The target is a bacterial metal-independent alpha-mannosidase.

Target sequence: MCGRIYAFEVDGFGNALCMDDANVPSLLATPYLGYCSFNDVVYRNTRKMIWSDDNPYFFKGKAGEGVGGPHVGLKYIWPMSIIMKAFTTDEPEEVRACLRQLRDTDGDTGFMHESFHEDDAAIFTRPWFAWANTLFGELILHTVRKYPSLLSQPL

Starting binder sequence: DDDDDDFSASTRKLIQMLINLLEFFKKHPEDFSEFNRRVGGRFDDDDDDDDEASAIALLAAAIVDIAKNSDDDGRRLAAAFAADFFSS

Predicted structure:
């Protein structure tokens, strides 16, 4: 049972869908998109649910953990979910962990992909995905401005 | 720890990822313009929005900053890219 969280979808009968997928606009991305503060209690509960086994699109394997979606196969993680996790925290060590994972899951291509398999980042969809790569660049600029020494230290 | 070589190579990988992004923007000006608009709206609330070169300069500065913690090959890669990118 989820605590007080934002619903991914509601119907006219009081039902709510407790999930998220990585395709922006997503629930995880709501503070990045300007719809709420990342300090909002309901958002923080939602964020915790999204990054847990309570979210059917949360995947955790040998290569990493993150959120995928119905557009790609099960057990595929979208780098955009990891980027959004980094944007929606005020903890610099969480940002460092996200950047480390993003660096280590490119399948040795030097690009952010649409998705990668939870157990093997060399198994990926779309070798180039403009949304993921541009969002990664934005995260780097965010990190330099918010945490000036973070990137000058080991990830 | 015996990860020093892996750490330097991993930092070099981050530099290469950012270089790849900047080279993509060179070939895809519409995607670059979209990126600049998002960056300008998010990070420069008080400033004039005619700073398209400012977003590139910020990314190049980030590459240089990351390269400070890299090996000589990573520093050379970052410097060569920045010089070539801004001279064309």

All structures and outcomes here are computed predictions, and no binding was measured.

## Design 1

What does Ala9Tyr/Leu14Phe/Phe35Tyr do to the starting binder? In its first helix, Ala9 has no lasting contact and Leu14 touches target Phe136. In its second, Phe35 lies against target Thr134, Gly137, Glu138 and Leu141.

Computed binding goes down, so the start remains the running best. Tyr9 reaches target Arg103, Phe14 spreads across a largely hydrophobic patch, and Tyr35 hydrogen-bonds to target Glu138. However, binder Arg38 loses its salt bridge to that glutamate and binder Leu18 leaves target Phe136, losses that may outweigh the gains.

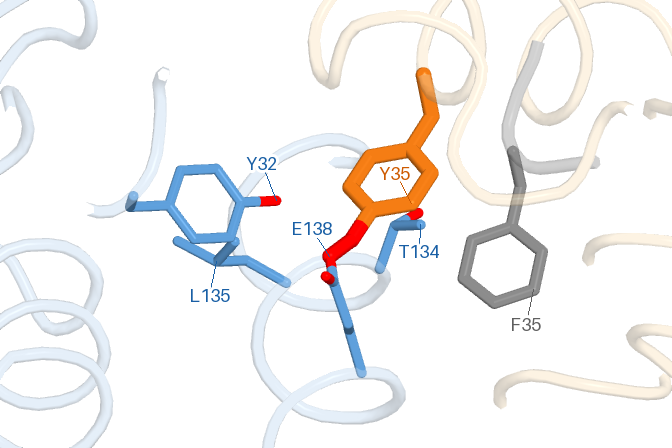
Phe35Tyr near target Tyr32, Thr134, Leu135 and Glu138, with the old binder overlaid on the new pose, the old side chain gray, the new one orange and target residues blue. Each close-up shows one of several predicted models, with close polar atoms joined by dashes; the description keeps to bonds found in a majority of the models.

## Design 2

Binder Phe7 rests on target Pro154, and Asn69, in the binder's third helix, on target Ser152. How does Phe7Leu/Asn69His compare?

The score is essentially level, and neither mutation is kept. Both new residues retain the same partners, suggesting that this edge of the site tolerates some variety.

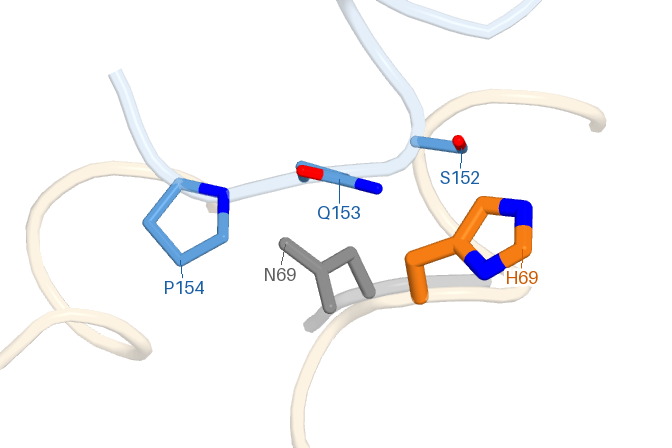
Asn69His beside target Ser152, Gln153 and Pro154.

## Design 3

Binder Leu21 meets target Asn133 and Thr134, while Phe43, in a binder loop, covers target Leu141, His142 and Arg145. What follows from Leu21Phe/Phe43Tyr?

The design is predicted to bind worse and is dropped. Phe21 adds target Gly137 to its neighbors, but Tyr43 comes away from the target. Either the lost loop contact or the extra bulk at 21 could be responsible.

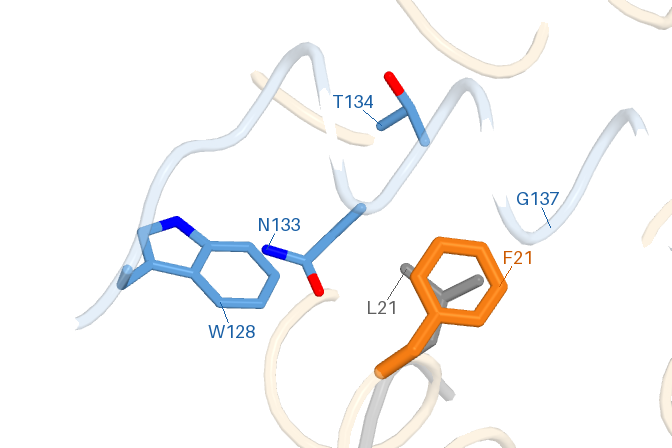
Leu21Phe among target Trp128, Asn133, Thr134 and Gly137.

## Design 4

What happens with Phe24Leu/Leu58Tyr? Binder Phe24 touches target Trp128 and Ala130, and Leu58, in the third helix, only grazes target Leu141.

Computed binding hardly moves, so the running best stands. Leu24 keeps Trp128 but loses Ala130, while Tyr58 settles against Leu141. A small loss and a small gain may cancel.

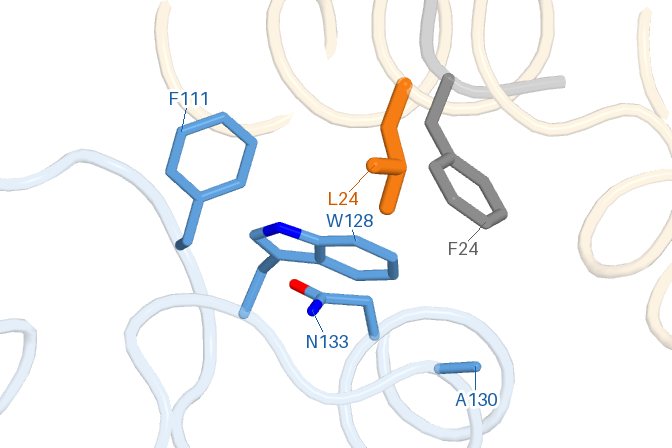
Phe24Leu with target Phe111, Trp128, Ala130 and Asn133.

## Design 5

Phe25Ala/Phe43Met removes binder rings that contact target Thr134 and target Leu141, His142 and Arg145, respectively. How does the prediction respond?

It stays about the same, and the pair is not adopted. Neither Ala25 nor Met43 holds on to the target, so those ring contacts appear dispensable here. Binder Val39 now touches target Glu138, which may partly compensate.

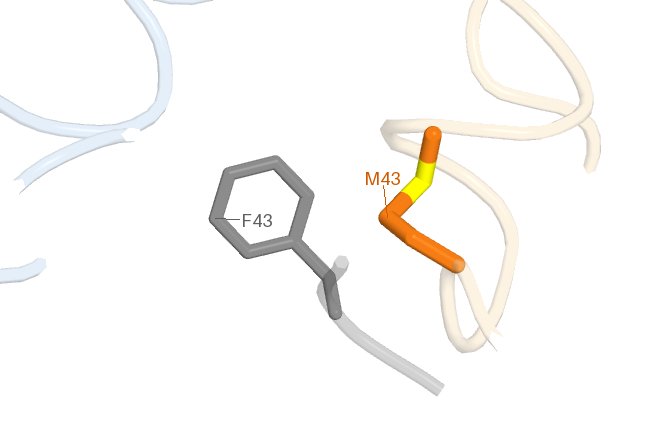
Phe43Met, with the old binder overlaid on the new pose and no target residue near enough to draw.

## Design 6

Binder Phe24 sits by target Trp128 and Ala130, whereas Ala57, in the third helix, has no regular partner. How does Phe24Trp/Ala57Arg fare?

It is superior by the score and becomes the running best. Trp24 lies against Trp128, Arg57 stays clear of the target, and binder Leu58 now sits against target Leu141. The broader indole ring may suit its aromatic neighbor, though an indirect effect of Arg57 is also possible.

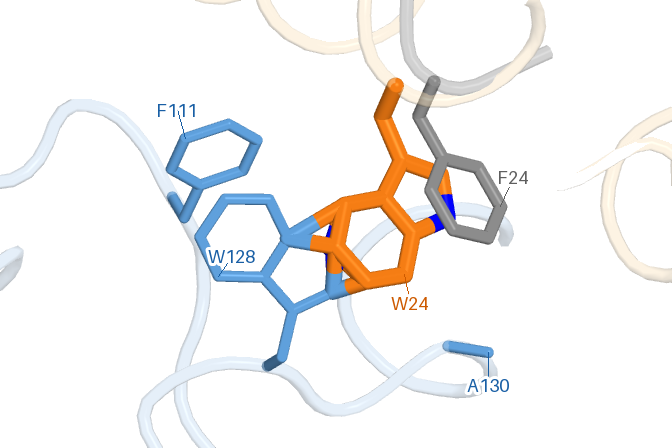
Phe24Trp beside target Phe111, Trp128 and Ala130.

## Design 7

In the running best, Ser10 hydrogen-bonds to target Arg103, and Phe35 touches target Thr134, Gly137 and Glu138. What comes of Ser10Thr/Phe35Tyr?

Computed binding goes down sharply, and both mutations are discarded. Thr10 keeps the hydrogen bond and reaches target Leu155, but Tyr35 touches only Thr134. Its hydroxyl finds no target partner this time, and the branched threonine may fit poorly into the first helix.

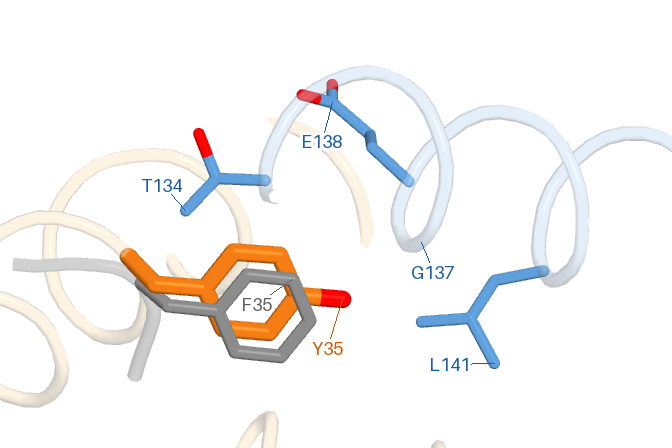
Phe35Tyr near target Thr134, Gly137, Glu138 and Leu141.

## Design 8

Binder Lys13 forms salt bridges with target Asp106 and Asp108 and a hydrogen bond to the backbone of target Arg103. Binder Leu59 rests against target Gly137 and Leu141. What is the effect of Lys13Arg/Leu59Gln?

The design is predicted to bind far worse and is set aside. The binder cannot be placed reliably, so its new contacts are unknown. Arginine preserves the charge but changes its geometry, and glutamine brings a polar group to a hydrophobic spot. Either might do the damage.

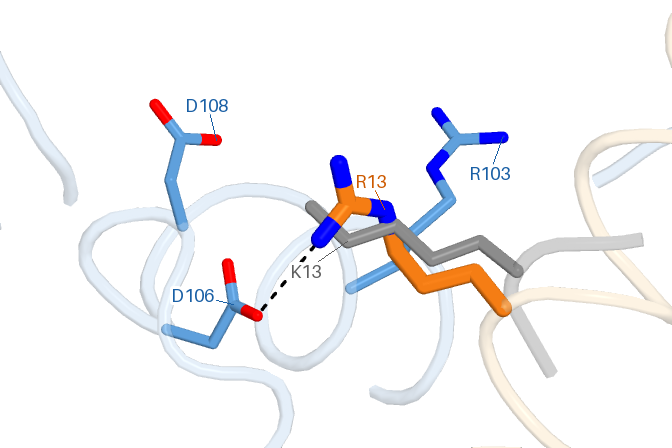
Lys13Arg with target Arg103, Asp106 and Asp108.

## Design 9

How does Phe7Leu/Ala9Tyr/Leu14Phe/Glu52Pro perform? Binder Phe7 touches target Gln153 and Pro154, Leu14 touches target Phe136, and neither Ala9 nor the third helix's Glu52 engages the target.

Computed binding goes up, and all four mutations enter the running best. Phe14 nestles among target Leu99, Arg103, Phe136, Ile140, Leu151 and Leu155. Leu7 moves to target Ser152 and Gln153, while Pro52 makes no contact. Tyr9 leans on Arg103, which also gains a salt bridge from binder Asp6.

Fuller hydrophobic packing is a plausible cause. Yet Tyr9 and Phe14 also appeared in design 1, so the accompanying mutations matter.

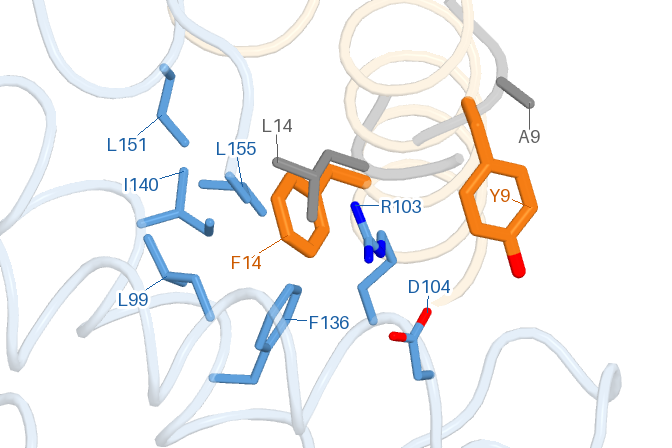
Leu14Phe and Ala9Tyr among target Leu99, Arg103, Asp104, Phe136, Ile140, Leu151 and Leu155.

## Design 10

Binder Ser10 sits by target Arg103 and Leu155, and Leu18 lies against target Phe136 and Ile140. What does Ser10His/Leu18Phe bring?

It is far inferior by the score and goes no further. The predicted arrangement is too uncertain to read. Both mutations enlarge residues a helical turn from binder Phe14, so crowding is a reasonable guess.

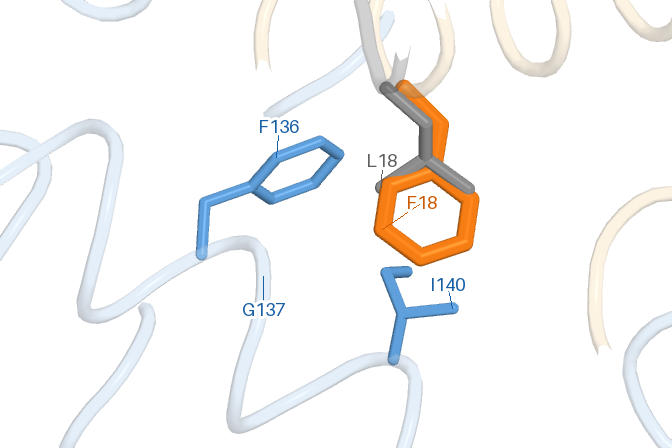
Leu18Phe near target Phe136, Gly137 and Ile140.

## Design 11

Binder Lys13 pairs with target Asp106 and Asp108, and Val39, in the second helix, touches target Leu141. Where does Lys13Gln/Val39Leu land?

Computed binding falls steeply, leaving the running best unchanged. Leu39 keeps Leu141, but neutral Gln13 only lies against target Arg103, without the salt bridges or backbone hydrogen bond. Binder Asp6 also loses its bridge to Arg103. The missing charge pairs are the likeliest cause, though Leu39 may contribute.

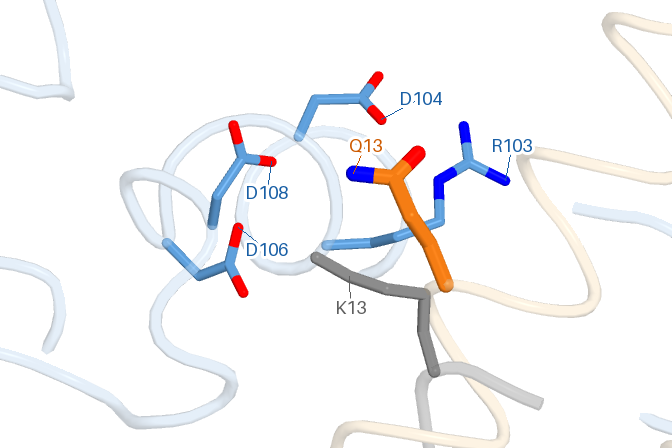
Lys13Gln with target Arg103, Asp104, Asp106 and Asp108.

## Design 12

What about Leu21Ala/Leu58Ile? Binder Leu21 now spans target Trp128, Asn133 and Thr134, while Leu58 meets target Leu141.

The design is predicted to bind worse and is not kept. Ile58 adds target Glu138, but Ala21 no longer reaches Thr134. Binder Asp6 and Lys13 lose their bridges to target Arg103 and Asp108, respectively, so the smaller side chain may unsettle the first helix.

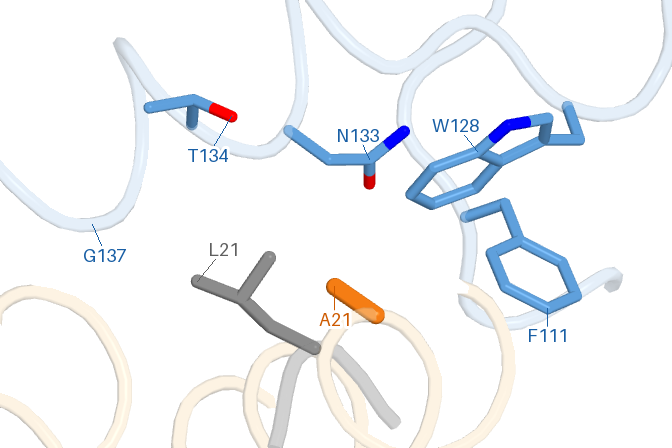
Leu21Ala among target Phe111, Trp128, Asn133, Thr134 and Gly137.

## Design 13

Binder Tyr9 touches target Arg103, and Phe35 touches target Thr134, Gly137 and Glu138. Binder Arg38 and the loop's Arg42 both form salt bridges with Glu138. What results from Tyr9Ser/Phe35Leu/Arg38Glu/Arg42Gln?

The design is much inferior by the score and is rejected. The binder changes position, Ser9 loses contact, and Leu35, Glu38 and Gln42 all miss Glu138. Removing positive charges and adding a negative one near this glutamate probably hurts, although the four effects cannot be separated.

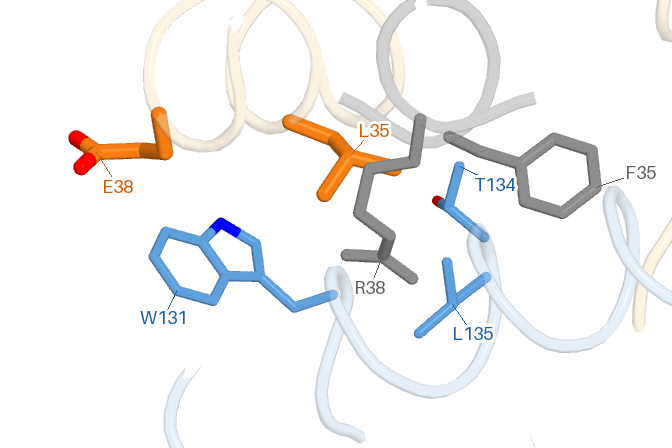
Phe35Leu and Arg38Glu near target Trp131, Thr134 and Leu135, with the old binder overlaid on the new pose.

## Design 14

Binder Leu7 contacts target Ser152 and Gln153, and Phe43 contacts target Leu141, His142 and Arg145. How does Leu7Tyr/Phe43Asp turn out?

Computed binding goes down, and the running best holds. Tyr7 moves onto target Pro154, which binder Asp3 and Asp6 leave, while Asp43 finds no partner. Since design 5 tolerated losing the contacts at 43, the new charge or the disturbed helix tip seems a likelier explanation.

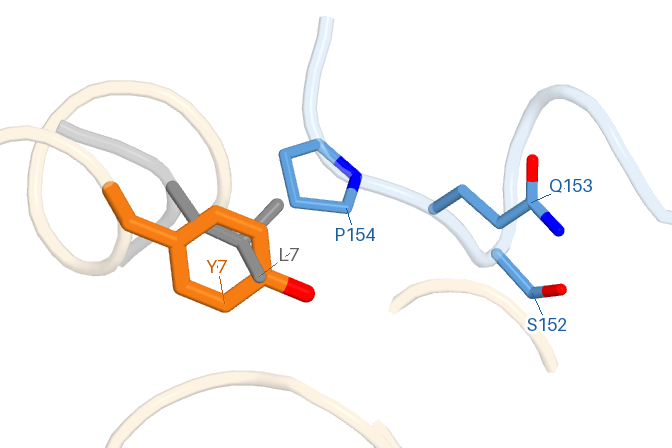
Leu7Tyr beside target Ser152, Gln153 and Pro154, with the old binder overlaid on the new pose.

## Design 15

In the binder's first helix, Met17 touches target Asp106, Gly110, Met112 and Phe136. Binder Phe35 meets target Thr134, Gly137 and Glu138, and Asn69 meets target Ser152. What does Met17Ile/Phe35Tyr/Asn69His do?

It is predicted to bind better, and the three mutations join the running best. Ile17 keeps Gly110 and Phe136, and His69 keeps Ser152. Tyr35 lies along target Trp131, Thr134 and Leu135 and hydrogen-bonds to Glu138, while binder Arg38 gives up its bridge there.

A similar exchange occurred in design 1, so that hydrogen bond alone cannot explain the gain. The compact Ile17 may let the helices seat differently, but the contacts do not settle it.

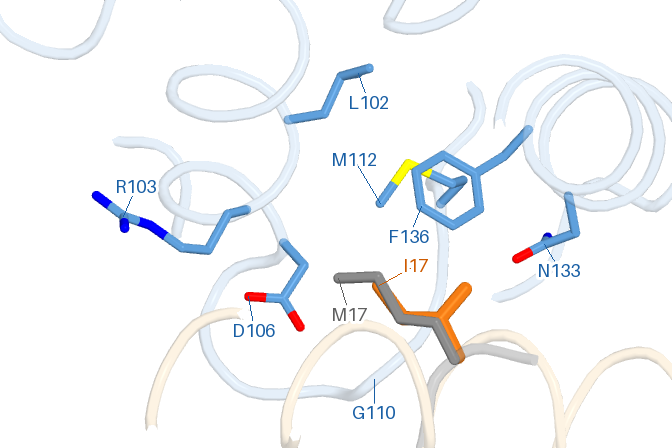
Met17Ile among target Leu102, Arg103, Asp106, Gly110, Met112, Asn133 and Phe136.

## Design 16

Binder Leu21 lies against target Trp128, Asn133 and Thr134. In the binder's loop, Gly41 skims target Tyr32 and Glu138, and Arg42 hydrogen-bonds to both. How does Leu21Gln/Gly41Asn/Arg42Asn compare?

Computed binding drops a long way, so none is retained. Gln21 hydrogen-bonds to Asn133, but neither new asparagine holds the target, and the binder sits differently. The added bond probably cannot repay the loss of a loop anchor and a hydrophobic side chain.

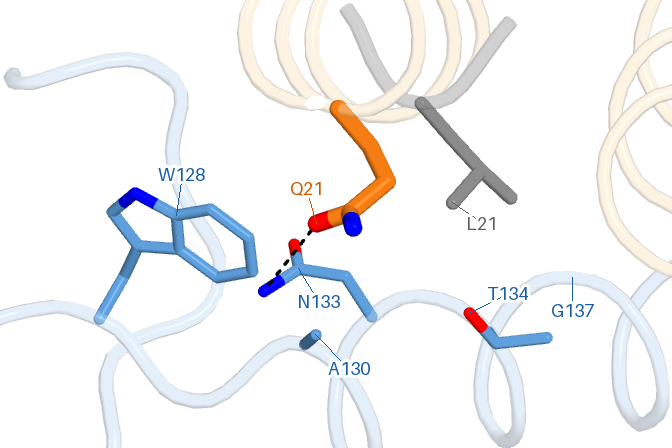
Leu21Gln near target Trp128, Ala130, Asn133, Thr134 and Gly137.

## Design 17

What follows from Phe14Val/Asn20Ala/Asp44Asn/Leu59Met? Binder Phe14 fills the patch around target Phe136, and Asn20 hydrogen-bonds to the backbone of target Gly110. Binder Asp44 brushes target Arg145, and Leu59 touches target Gly137 and Leu141.

The design is predicted to bind much worse and is abandoned. No dependable binding geometry emerges. Valine probably underfills the patch, and alanine cannot make the side-chain hydrogen bond, but the blame cannot be assigned to one mutation.

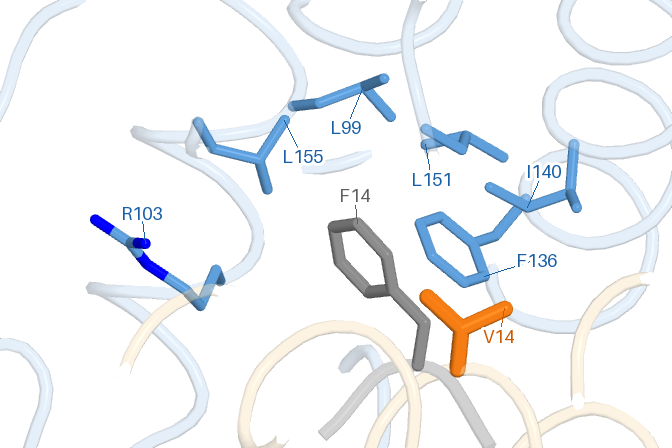
Phe14Val among target Leu99, Arg103, Phe136, Ile140, Leu151 and Leu155.

## Design 18

Binder Ser8 is free of the target, while Gln16 and Asp45 lightly brush target Gly110 and Arg145, respectively. What is the effect of Ser8Ala/Gln16Leu/Asp45Thr?

Computed binding is virtually unchanged, and the running best stays. Leu16 rests against Gly110, while Ala8 and Thr45 make no lasting contact. These peripheral positions seem to matter little.

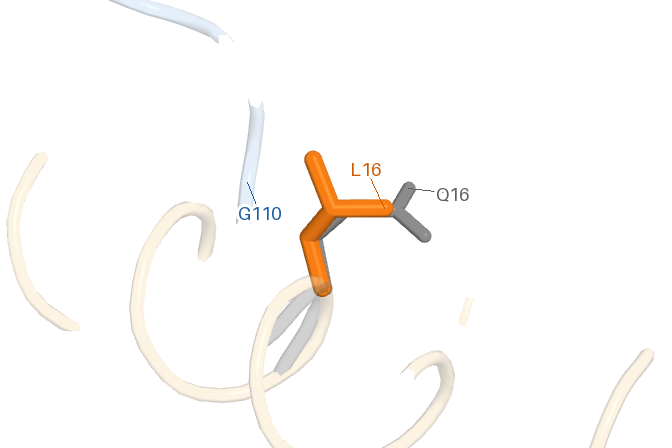
Gln16Leu beside target Gly110.

## The final design

Design 15 is the best overall, combining its own mutations with those of designs 6 and 9. It is predicted to bind far better than the start, and its interface is modelled with confidence.

Final sequence: DDDDDDLSYSTRKFIQILINLLEWFKKHPEDFSEYNRRVGGRFDDDDDDDDPASAIRLLAAAIVDIAKHSDDDGRRLAAAFAADFFSS

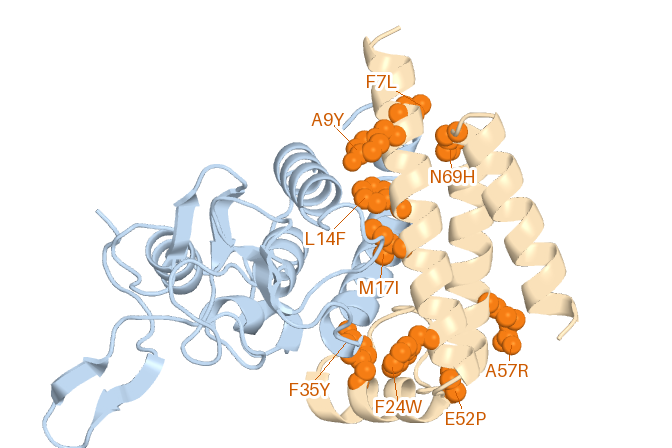
The final complex, with the target pale blue, the binder pale orange and side chains that differ from the start shown as orange spheres.

## What the target wants

Because mutations came in groups, each preference is an inference. The predictions favor a first binder helix with a hydrophobic face: Phe14 in the patch formed by target Leu99, Phe136, Ile140, Leu151 and Leu155, medium-sized aliphatic residues at 17, 18 and 21, and Trp24 against target Trp128. Polar residues flank this face. Binder Lys13 pairs with target Asp106 and Asp108, Asp6 and a small Ser10 engage target Arg103, and Asn20 bonds to the backbone of target Gly110.

Elsewhere, they favor binder Leu59 against target Gly137 and Leu141, Arg42 by target Tyr32, and an aromatic residue at 35 near target Thr134 and Glu138, where tyrosine succeeds only in some combinations. Binder positions 8, 16, 25, 45 and 69 appear more forgiving.

The predictions argue against replacing binder Lys13, Leu21, Arg42 or Leu59, enlarging Ser10 or Leu18, shrinking Phe14 to valine, or placing negative charge near target Glu138.